Editing a nanobody against a microvirus nonstructural protein

The surface covered by the starting nanobody is built mostly from the target's beta strands and adjoining loops. It presents a patch of tyrosine, methionine and valine side chains, bordered by threonines and acidic residues. The target is a nonstructural protein from an unclassified microvirus, possibly just one domain of it.

Target sequence: MTKYLYAIHDKLAGIYSAPFALNPKTAQRTFDFMAKERNEQDCKDQRIVYLGMYDDETGTIVMTDTITEVYDLEKEWGRKHEN

Starting nanobody: QVQLVESGGGLVQAGGSLRLSCAASGSISKFPLMGWYRQAPGKQRELVAVIDSDDFTLYADSVEGRSTISSDNAKNTVYLQLSSLKPEDTAVYYCNAIVPSKTNKRKKDKYWGQGTQVTVSS

In silico complex, binder last:
Amino acid sequence: MTKYLYAIHDKLAGIYSAPFALNPKTAQRTFDFMAKERNEQDCKDQRIVYLGMYDDETGTIVMTDTITEVYDLEKEWGRKHEN
Amino acid sequence: QVQLVESGGGLVQAGGSLRLSCAASGSISKFPLMGWYRQAPGKQRELVAVIDSDDFTLYADSVEGRSTISSDNAKNTVYLQLSSLKPEDTAVYYCNAIVPSKTNKRKKDKYWGQGTQVTVSS
């Protein structure tokens, strides 16, 4: 099965988290949970990026040519915490 | 061993639409992942969208809601429908495919097309 590799990029610190692989069917649910669990300041600094594909049957990774933002935690924190 | 040929680019006015096609040929059966990237002059190539063999998709935030990637497995073709086009979408669009290696099942090879130019006028 093809899974997608992601990382949290902290734009203030300039650091990427350890990569994590998700099933694309449920990845959005995981991202939404991350946005809910994070405080406002972390969400302002952080985004989720796509790194590449992971084949969980062969253990192979193919990295994308460029890191791509696929979830903006700042925008989603604002949406989920509307006043 | 695998050749990818993009088509469908051209000049279009802002707000318009284009459908890009990527036809794959060679000794292939099914792609674990295919995708579209784009490169504007003076910029790094960036991901637009990918589609896997189960038709699950991922889009860059910059094009979400304005693009649709799809596949026709019978024709070994992947499409990128672009809509609500903006001048900043002007770029060469490249097709990409990930193919299992014939000599090593734990390896995947990456193939690129030649690109098709999309120009969006204001």

All structures and binding outcomes here are computed, not measured. Numbering runs sequentially along each chain rather than following an antibody scheme. Edits are always in the nanobody, and each design is made from and compared with the parent sequence, the best one so far.

The first design changes Leu33 to Tyr, Ile98 to Leu and Arg106 to Lys. Leu33, in CDR1, rests against target Tyr4 and Met53. In CDR3, Ile98 meets target Met53 and Val62, and Arg106 grazes Thr58 and Thr60. If tested, this design should come out behind the parent sequence. No reliable bound arrangement emerges. Reshaping two neighbors of target Met53 may spoil the fit, but the edits cannot be separated.

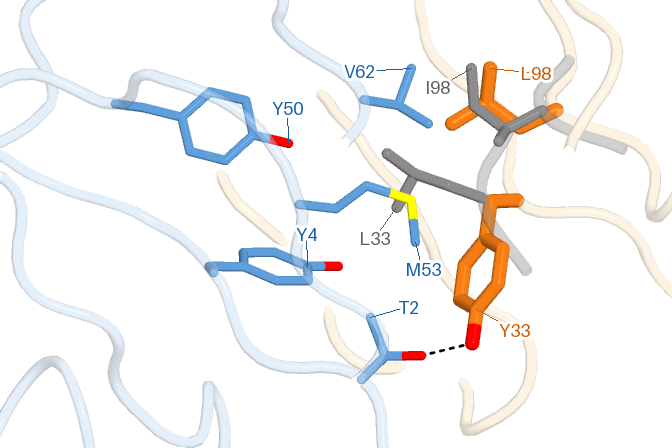
Leu33 to Tyr and Ile98 to Leu near target Tyr4, Met53 and Val62, with old side chains gray, new ones orange and target residues blue. The close-ups each come from a single predicted structure, whose polar contacts are dashed; the text counts only contacts that most of the models share.

The next design edits CDR2: Val50 to Trp, Phe56 to Asn and Leu58 to Phe. Val50 touches target Tyr4. Phe56 makes a backbone hydrogen bond to Tyr4 and lies against Pro24 and Lys25, while Leu58 sits among target Tyr4, Tyr6, Tyr50 and Val70. Introducing these edits is predicted to lower binding sharply. The complex cannot be modelled with confidence, perhaps because two new aromatic side chains crowd the tyrosine patch.

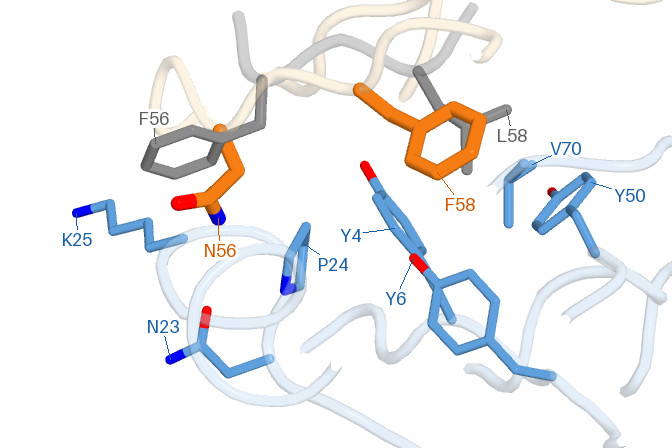
Leu58 to Phe and Phe56 to Asn near target Tyr4, Tyr6, Pro24, Lys25 and Tyr50.

Asp52 to Thr replaces a CDR2 residue that touches target Thr2 and hydrogen bonds to Tyr4. After this edit, the nanobody is expected to hold the target much more loosely than the parent sequence does. Its placement becomes uncertain. The aspartate's hydrogen bond may matter with the loop in its present form, though there are no contacts to confirm this.

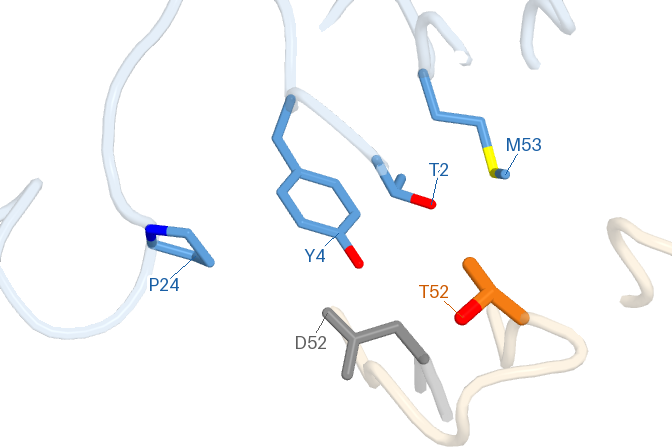
Asp52 to Thr near target Thr2 and Tyr4.

Thr57 to Pro alters a CDR2 residue that only brushes target Tyr4. In a test, it should finish ahead of the parent sequence. Proline makes equally little contact, but Asp52's hydrogen bond to Tyr4 is now a backbone one, and framework Tyr37 settles against target Asp65. Proline restricts the backbone and may hold the loop in a useful shape. Pro57 is carried forward.

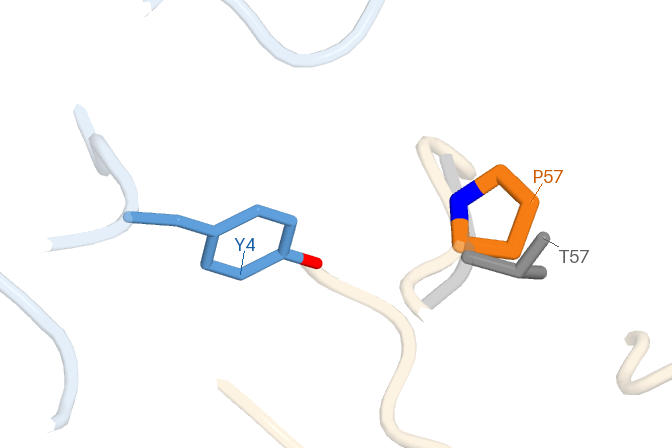
Thr57 to Pro beside target Tyr4.

Next come Leu33 to Ile, Leu58 to Met and Tyr59 to His. Both leucines touch target Tyr4, and Tyr59 in CDR2 skims Val70. Introducing the three is predicted to reduce binding. Ile33 adds target Thr2 and His59 stays peripheral, but Met58 misses Tyr6, and nanobody Tyr37 loses its packing with Asp65. Unbranched methionine may fill leucine's site less well.

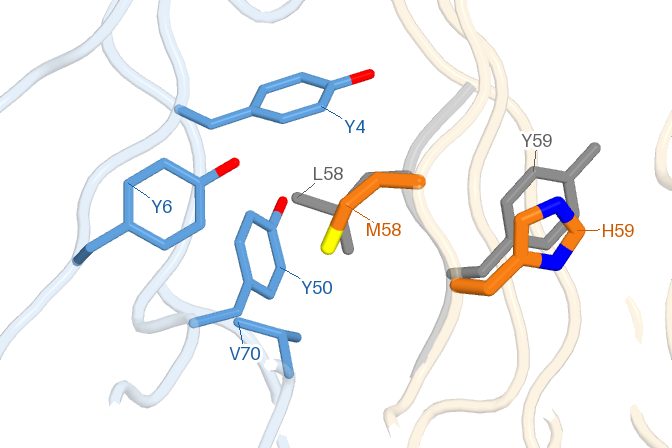
Leu58 to Met and Tyr59 to His near target Tyr4, Tyr6, Tyr50 and Val70.

Leu33 to Trp and Val50 to Ile enlarge two side chains that meet target Tyr4. With both, the modelled hold is looser than that of the parent sequence. Trp33 hydrogen bonds to target Thr2 and keeps Met53 but leaves Tyr4, while Ile50 reaches target Tyr50. Nanobody Pro32 and Tyr37 lose their packing with Met53 and Asp65, respectively. The added bulk may nudge the partners out of register.

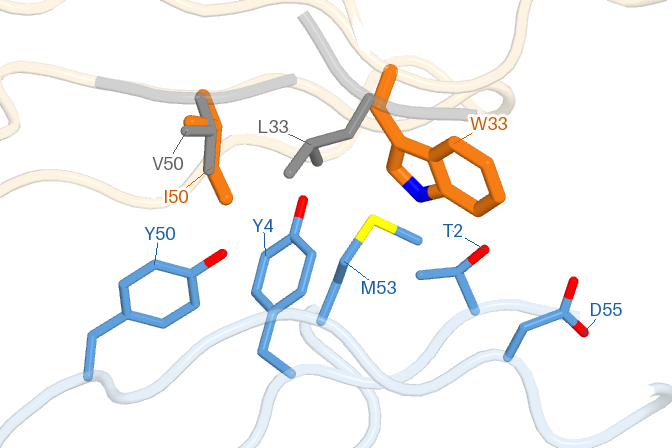
Leu33 to Trp and Val50 to Ile near target Thr2, Tyr4, Tyr50 and Met53.

Another design pairs Ile51 to Tyr with Ile98 to Tyr. Ile51, in CDR2, hardly reaches target Tyr4, whereas Ile98 lies against Met53 and Val62. If tested, the pair should fall far behind the parent sequence. No dependable complex is obtained. Either ring could be too large for its place, at the interface or within the nanobody's fold.

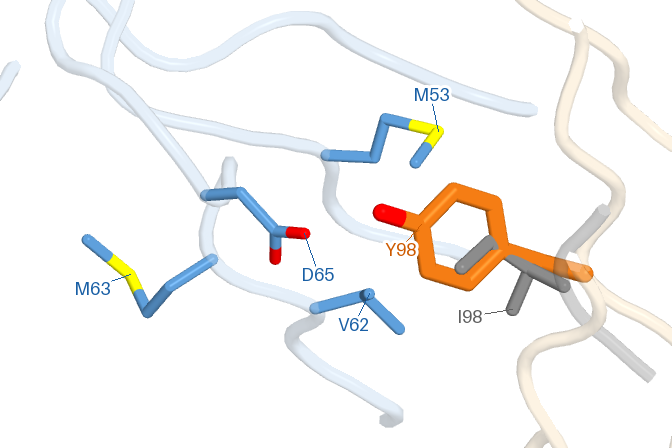
Ile98 to Tyr near target Met53, Val62, Met63 and Asp65.

Leu33 to Thr changes only the residue bridging target Tyr4 and Met53. This edit is predicted to weaken binding greatly. Thr33 keeps Met53 but loses Tyr4, and nanobody Pro32 and Tyr37 again lose their packing. A small, polar side chain probably covers too little of this hydrophobic patch.

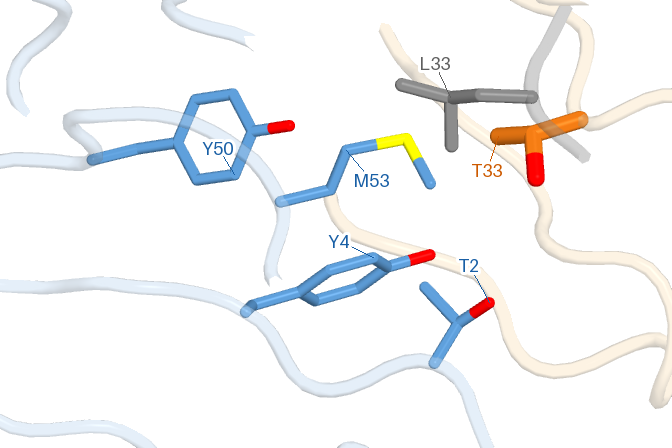
Leu33 to Thr near target Tyr4 and Met53.

Pro57 to Tyr revisits the position at the edge of target Tyr4. The edited nanobody is expected to grip more loosely than the parent sequence. Tyr57 only grazes target Tyr4 and Pro24. Nanobody Pro32 gains a backbone hydrogen bond to Thr2, but the changes that proline brought at Asp52 and Tyr37 are reversed. This supports the idea that position 57 acts through loop shape.

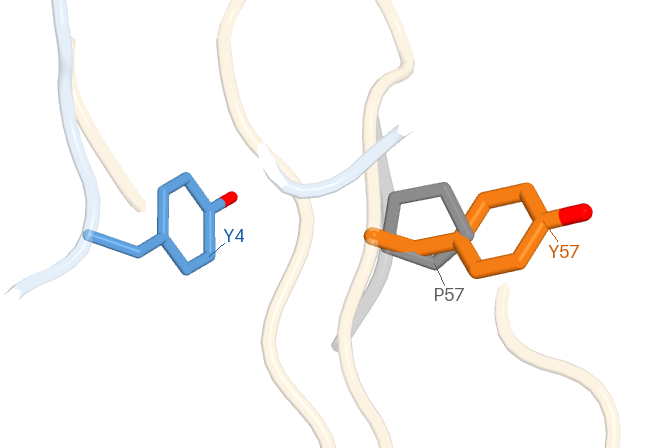
Pro57 to Tyr beside target Tyr4.

Phe56 to Asn, now alone, removes the ring lying against target Pro24 and Lys25. If tested, it should come out ahead of the parent sequence. Asn56 retains the Pro24 contact and the backbone hydrogen bond to Tyr4, and adds a hydrogen bond to Lys25. A polar group plausibly suits this lysine-bearing edge. Asn56 is kept.

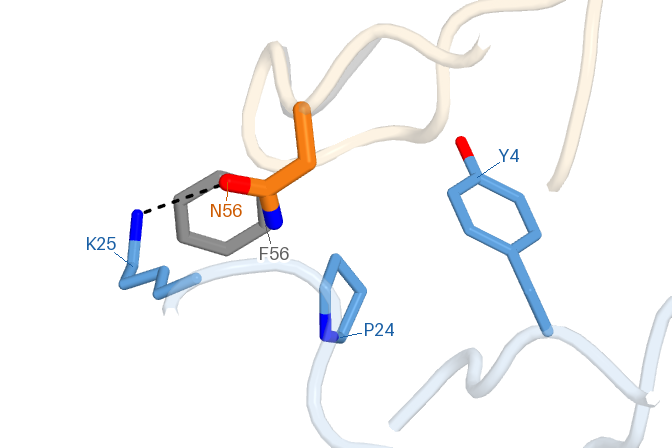
Phe56 to Asn near target Tyr4, Pro24 and Lys25.

Leu58 to Phe, also alone, changes the residue nestled among target Tyr4, Tyr6, Tyr50 and Val70. Introducing it is predicted to cut binding steeply. No convincing docked structure results, suggesting that a rigid ring does not fit here. This edit may be enough to explain the poor outcome of the earlier design containing it.

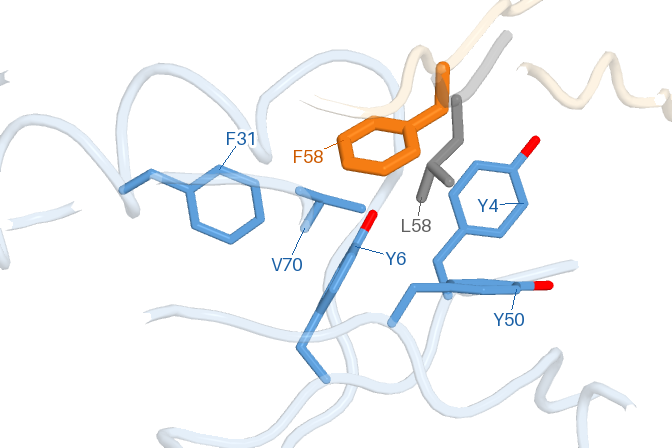
Leu58 to Phe among target Tyr4, Tyr6, Phe31, Tyr50 and Val70.

Leu33 to Ile and Val50 to Tyr again alter two partners of target Tyr4. Afterwards, the computed hold is far looser than that of the parent sequence. Both leave Tyr4: Ile33 touches target Thr2 and Met53, and the new tyrosine touches target Tyr50 and Met53. Nanobody Pro32, Asp52 and Leu58 lose Met53, Thr2 and Val70, respectively. The large ring may be wedging the surfaces apart.

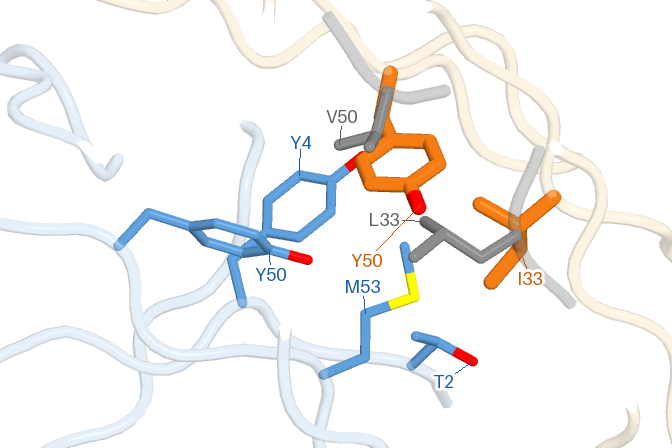
Leu33 to Ile and Val50 to Tyr near target Thr2, Tyr4, Tyr50 and Met53.

Ser101 to Asp changes a CDR3 residue with no lasting target contact. If tested, it should be about level with the parent sequence. Asp101 also stays clear, presumably why it matters little, although nanobody Arg106 and Lys108 adjust their contacts with target Thr60. The edit is not retained.

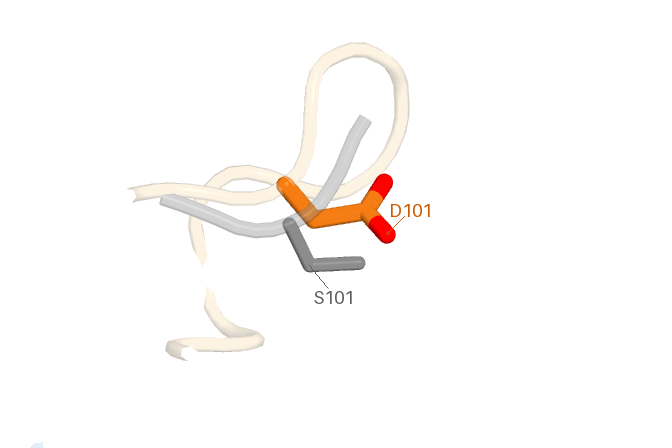
Ser101 to Asp, with no target residue near enough to draw.

Leu58 to Ala comes with Lys105 to Thr and Arg106 to Thr. Leu58 occupies the tyrosine patch, while the two CDR3 residues skim target Thr58 and Thr60. Introducing these edits is expected to lower binding. Ala58 reaches only Tyr4, and the new threonines remain marginal. The underfilled site at 58 is the likeliest cause, though it is not isolated.

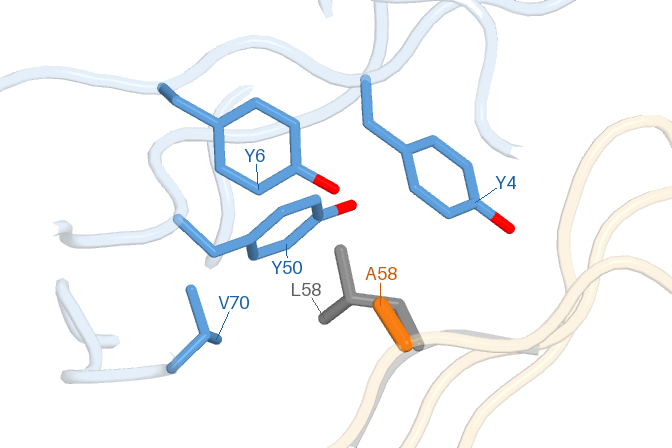
Leu58 to Ala near target Tyr4, Tyr6, Tyr50 and Val70.

The following design combines Pro32 to Asp, Ser101 to Asp and Asn104 to Asp. Pro32, in CDR1, touches target Met53, and the CDR3 pair have no steady contacts. After these edits, the nanobody is predicted to hold on more tightly than the parent sequence. Asp32 keeps Met53 but sits near the like charge of target Asp55, and the other aspartates stay off the target. The contacts do not explain the gain. All three edits are carried forward.

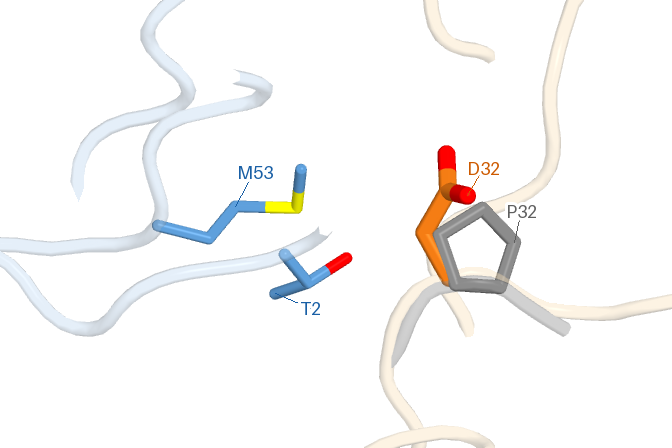
Pro32 to Asp near target Thr2 and Met53.

Asp32 to Trp, Asp52 to Lys and Tyr59 to Val replace residues near target Met53, Thr2 and Tyr4, and Val70, respectively. In a test, this design should trail the parent sequence by a wide margin. Trp32 spreads over target Met53, Tyr54, Asp55 and Val62, Lys52 hydrogen bonds to Thr2 but leaves Tyr4, and Val59 remains peripheral. Nanobody Leu33 loses Tyr4, Ile98 loses Met53, and Asn56 loses its hydrogen bond to Lys25. The new contacts seem to come at the expense of central ones.

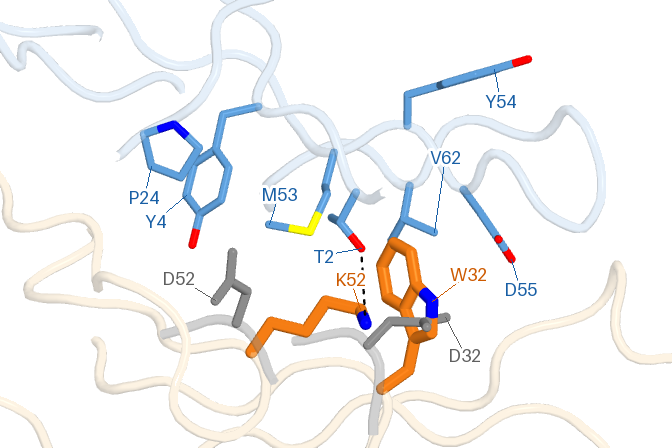
Asp32 to Trp and Asp52 to Lys near target Thr2, Tyr4, Met53, Asp55 and Val62.

Leu33 to Ile and Val50 to Ile, both beside target Tyr4, are joined by Lys110 to Val. Lys110, in CDR3, forms a salt bridge with target Asp65 and a hydrogen bond to the Met63 backbone. Together the edits are predicted to leave binding about the same. The isoleucines keep their old partners, with Ile33 adding target Thr2 and Ile50 adding target Tyr50, while Val110 gives up both polar bonds and just brushes Val62. Extra packing may offset the lost bonds. The parent sequence stands.

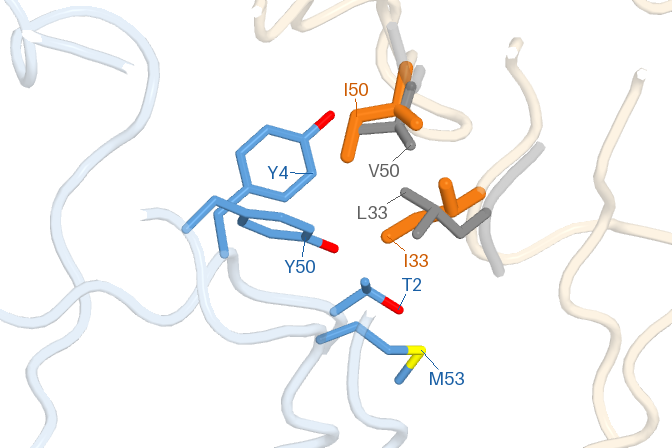
Leu33 to Ile and Val50 to Ile near target Thr2, Tyr4, Tyr50 and Met53.

Leu58 to Tyr returns to the site lined by the target's tyrosines and Val70. With this edit, the predicted hold is much looser than that of the parent sequence. As with phenylalanine, no trustworthy complex appears, again suggesting too little room for a ring.

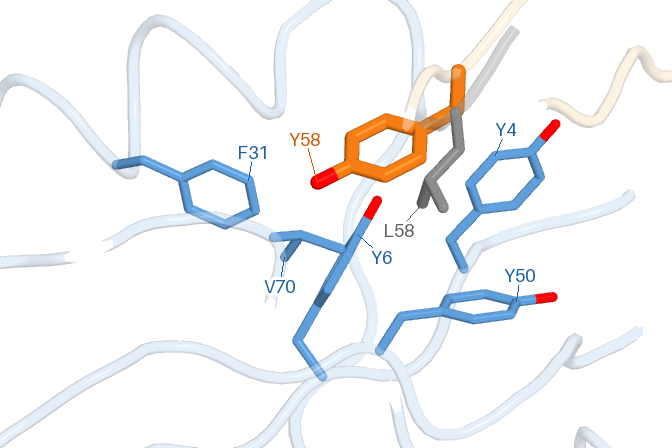
Leu58 to Tyr among target Tyr4, Tyr6, Phe31, Tyr50 and Val70.

Asp52 to Thr is now paired with Asn56 to Tyr. Both old residues make backbone hydrogen bonds to target Tyr4; Asp52 also touches Thr2, and Asn56 touches Pro24 and hydrogen bonds to Lys25. If tested, the pair should come out ahead of the parent sequence. Thr52 lies against Thr2 and Tyr4. Tyr56 keeps the backbone bond and covers target Met1, Pro24 and Lys25, and this broader packing may outweigh the lost hydrogen bonds. Since Thr52 fared badly in the starting sequence, its effect appears to depend on its surroundings, perhaps Tyr56 or Pro57. Both edits are kept.

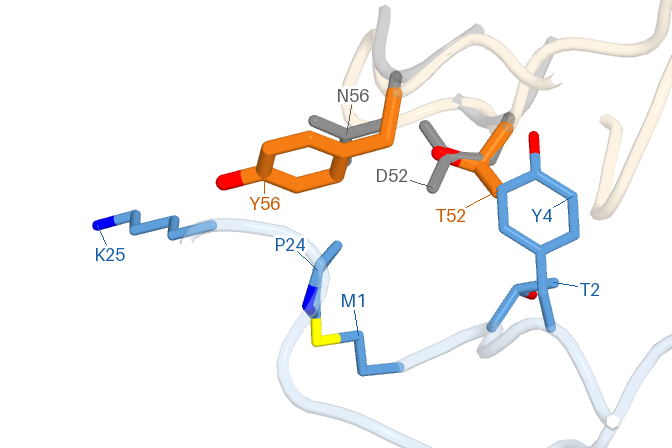
Asn56 to Tyr and Asp52 to Thr near target Met1, Thr2, Tyr4, Pro24 and Lys25.

This is the best design overall, with a confidently modelled interface and predicted binding far better than at the start. It carries Pro32 to Asp, Asp52 to Thr, Phe56 to Tyr, Thr57 to Pro, Ser101 to Asp and Asn104 to Asp.

Final nanobody: QVQLVESGGGLVQAGGSLRLSCAASGSISKFDLMGWYRQAPGKQRELVAVITSDDYPLYADSVEGRSTISSDNAKNTVYLQLSSLKPEDTAVYYCNAIVPDKTDKRKKDKYWGQGTQVTVSS

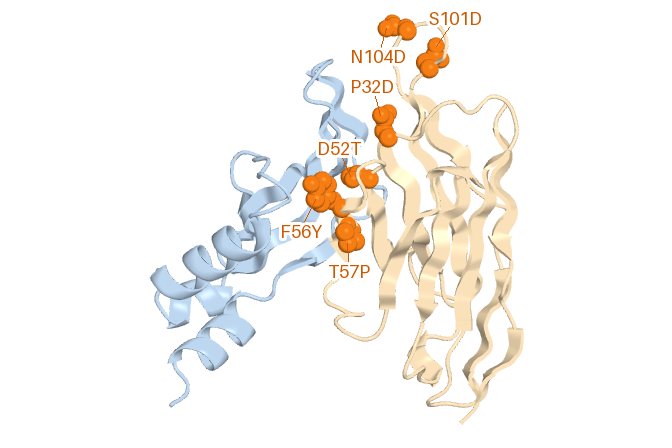
The final complex, with the target pale blue, the nanobody pale orange and side chains that differ from the start as orange spheres.

Against this target, the predictions favor compact aliphatic side chains over the patch around Tyr4 and Met53. Nanobody position 58 does best with leucine. Positions 33 and 50 suit leucine and valine, with isoleucines tolerated in one combination, and Ile98 covers target Met53 and Val62. Position 57 favors proline, probably for loop shape. Position 56 has room for a ring and keeps its backbone bond to target Tyr4, with asparagine or, alongside Thr52, tyrosine preferred over phenylalanine.

Around this center, the final model pairs nanobody Lys108 and Lys110 with target Asp55 and Asp65, though Lys110 appears replaceable when other edits accompany it. Unedited framework residues also contribute, including Tyr37, Arg45, Leu47 and Asp61 along target Thr64 to Val70. The predictions disfavor rings at 58, a small polar residue at 33, and combinations that put aromatics at 33, 50 or 98 or that gain outlying contacts while giving up target Tyr4 and Met53.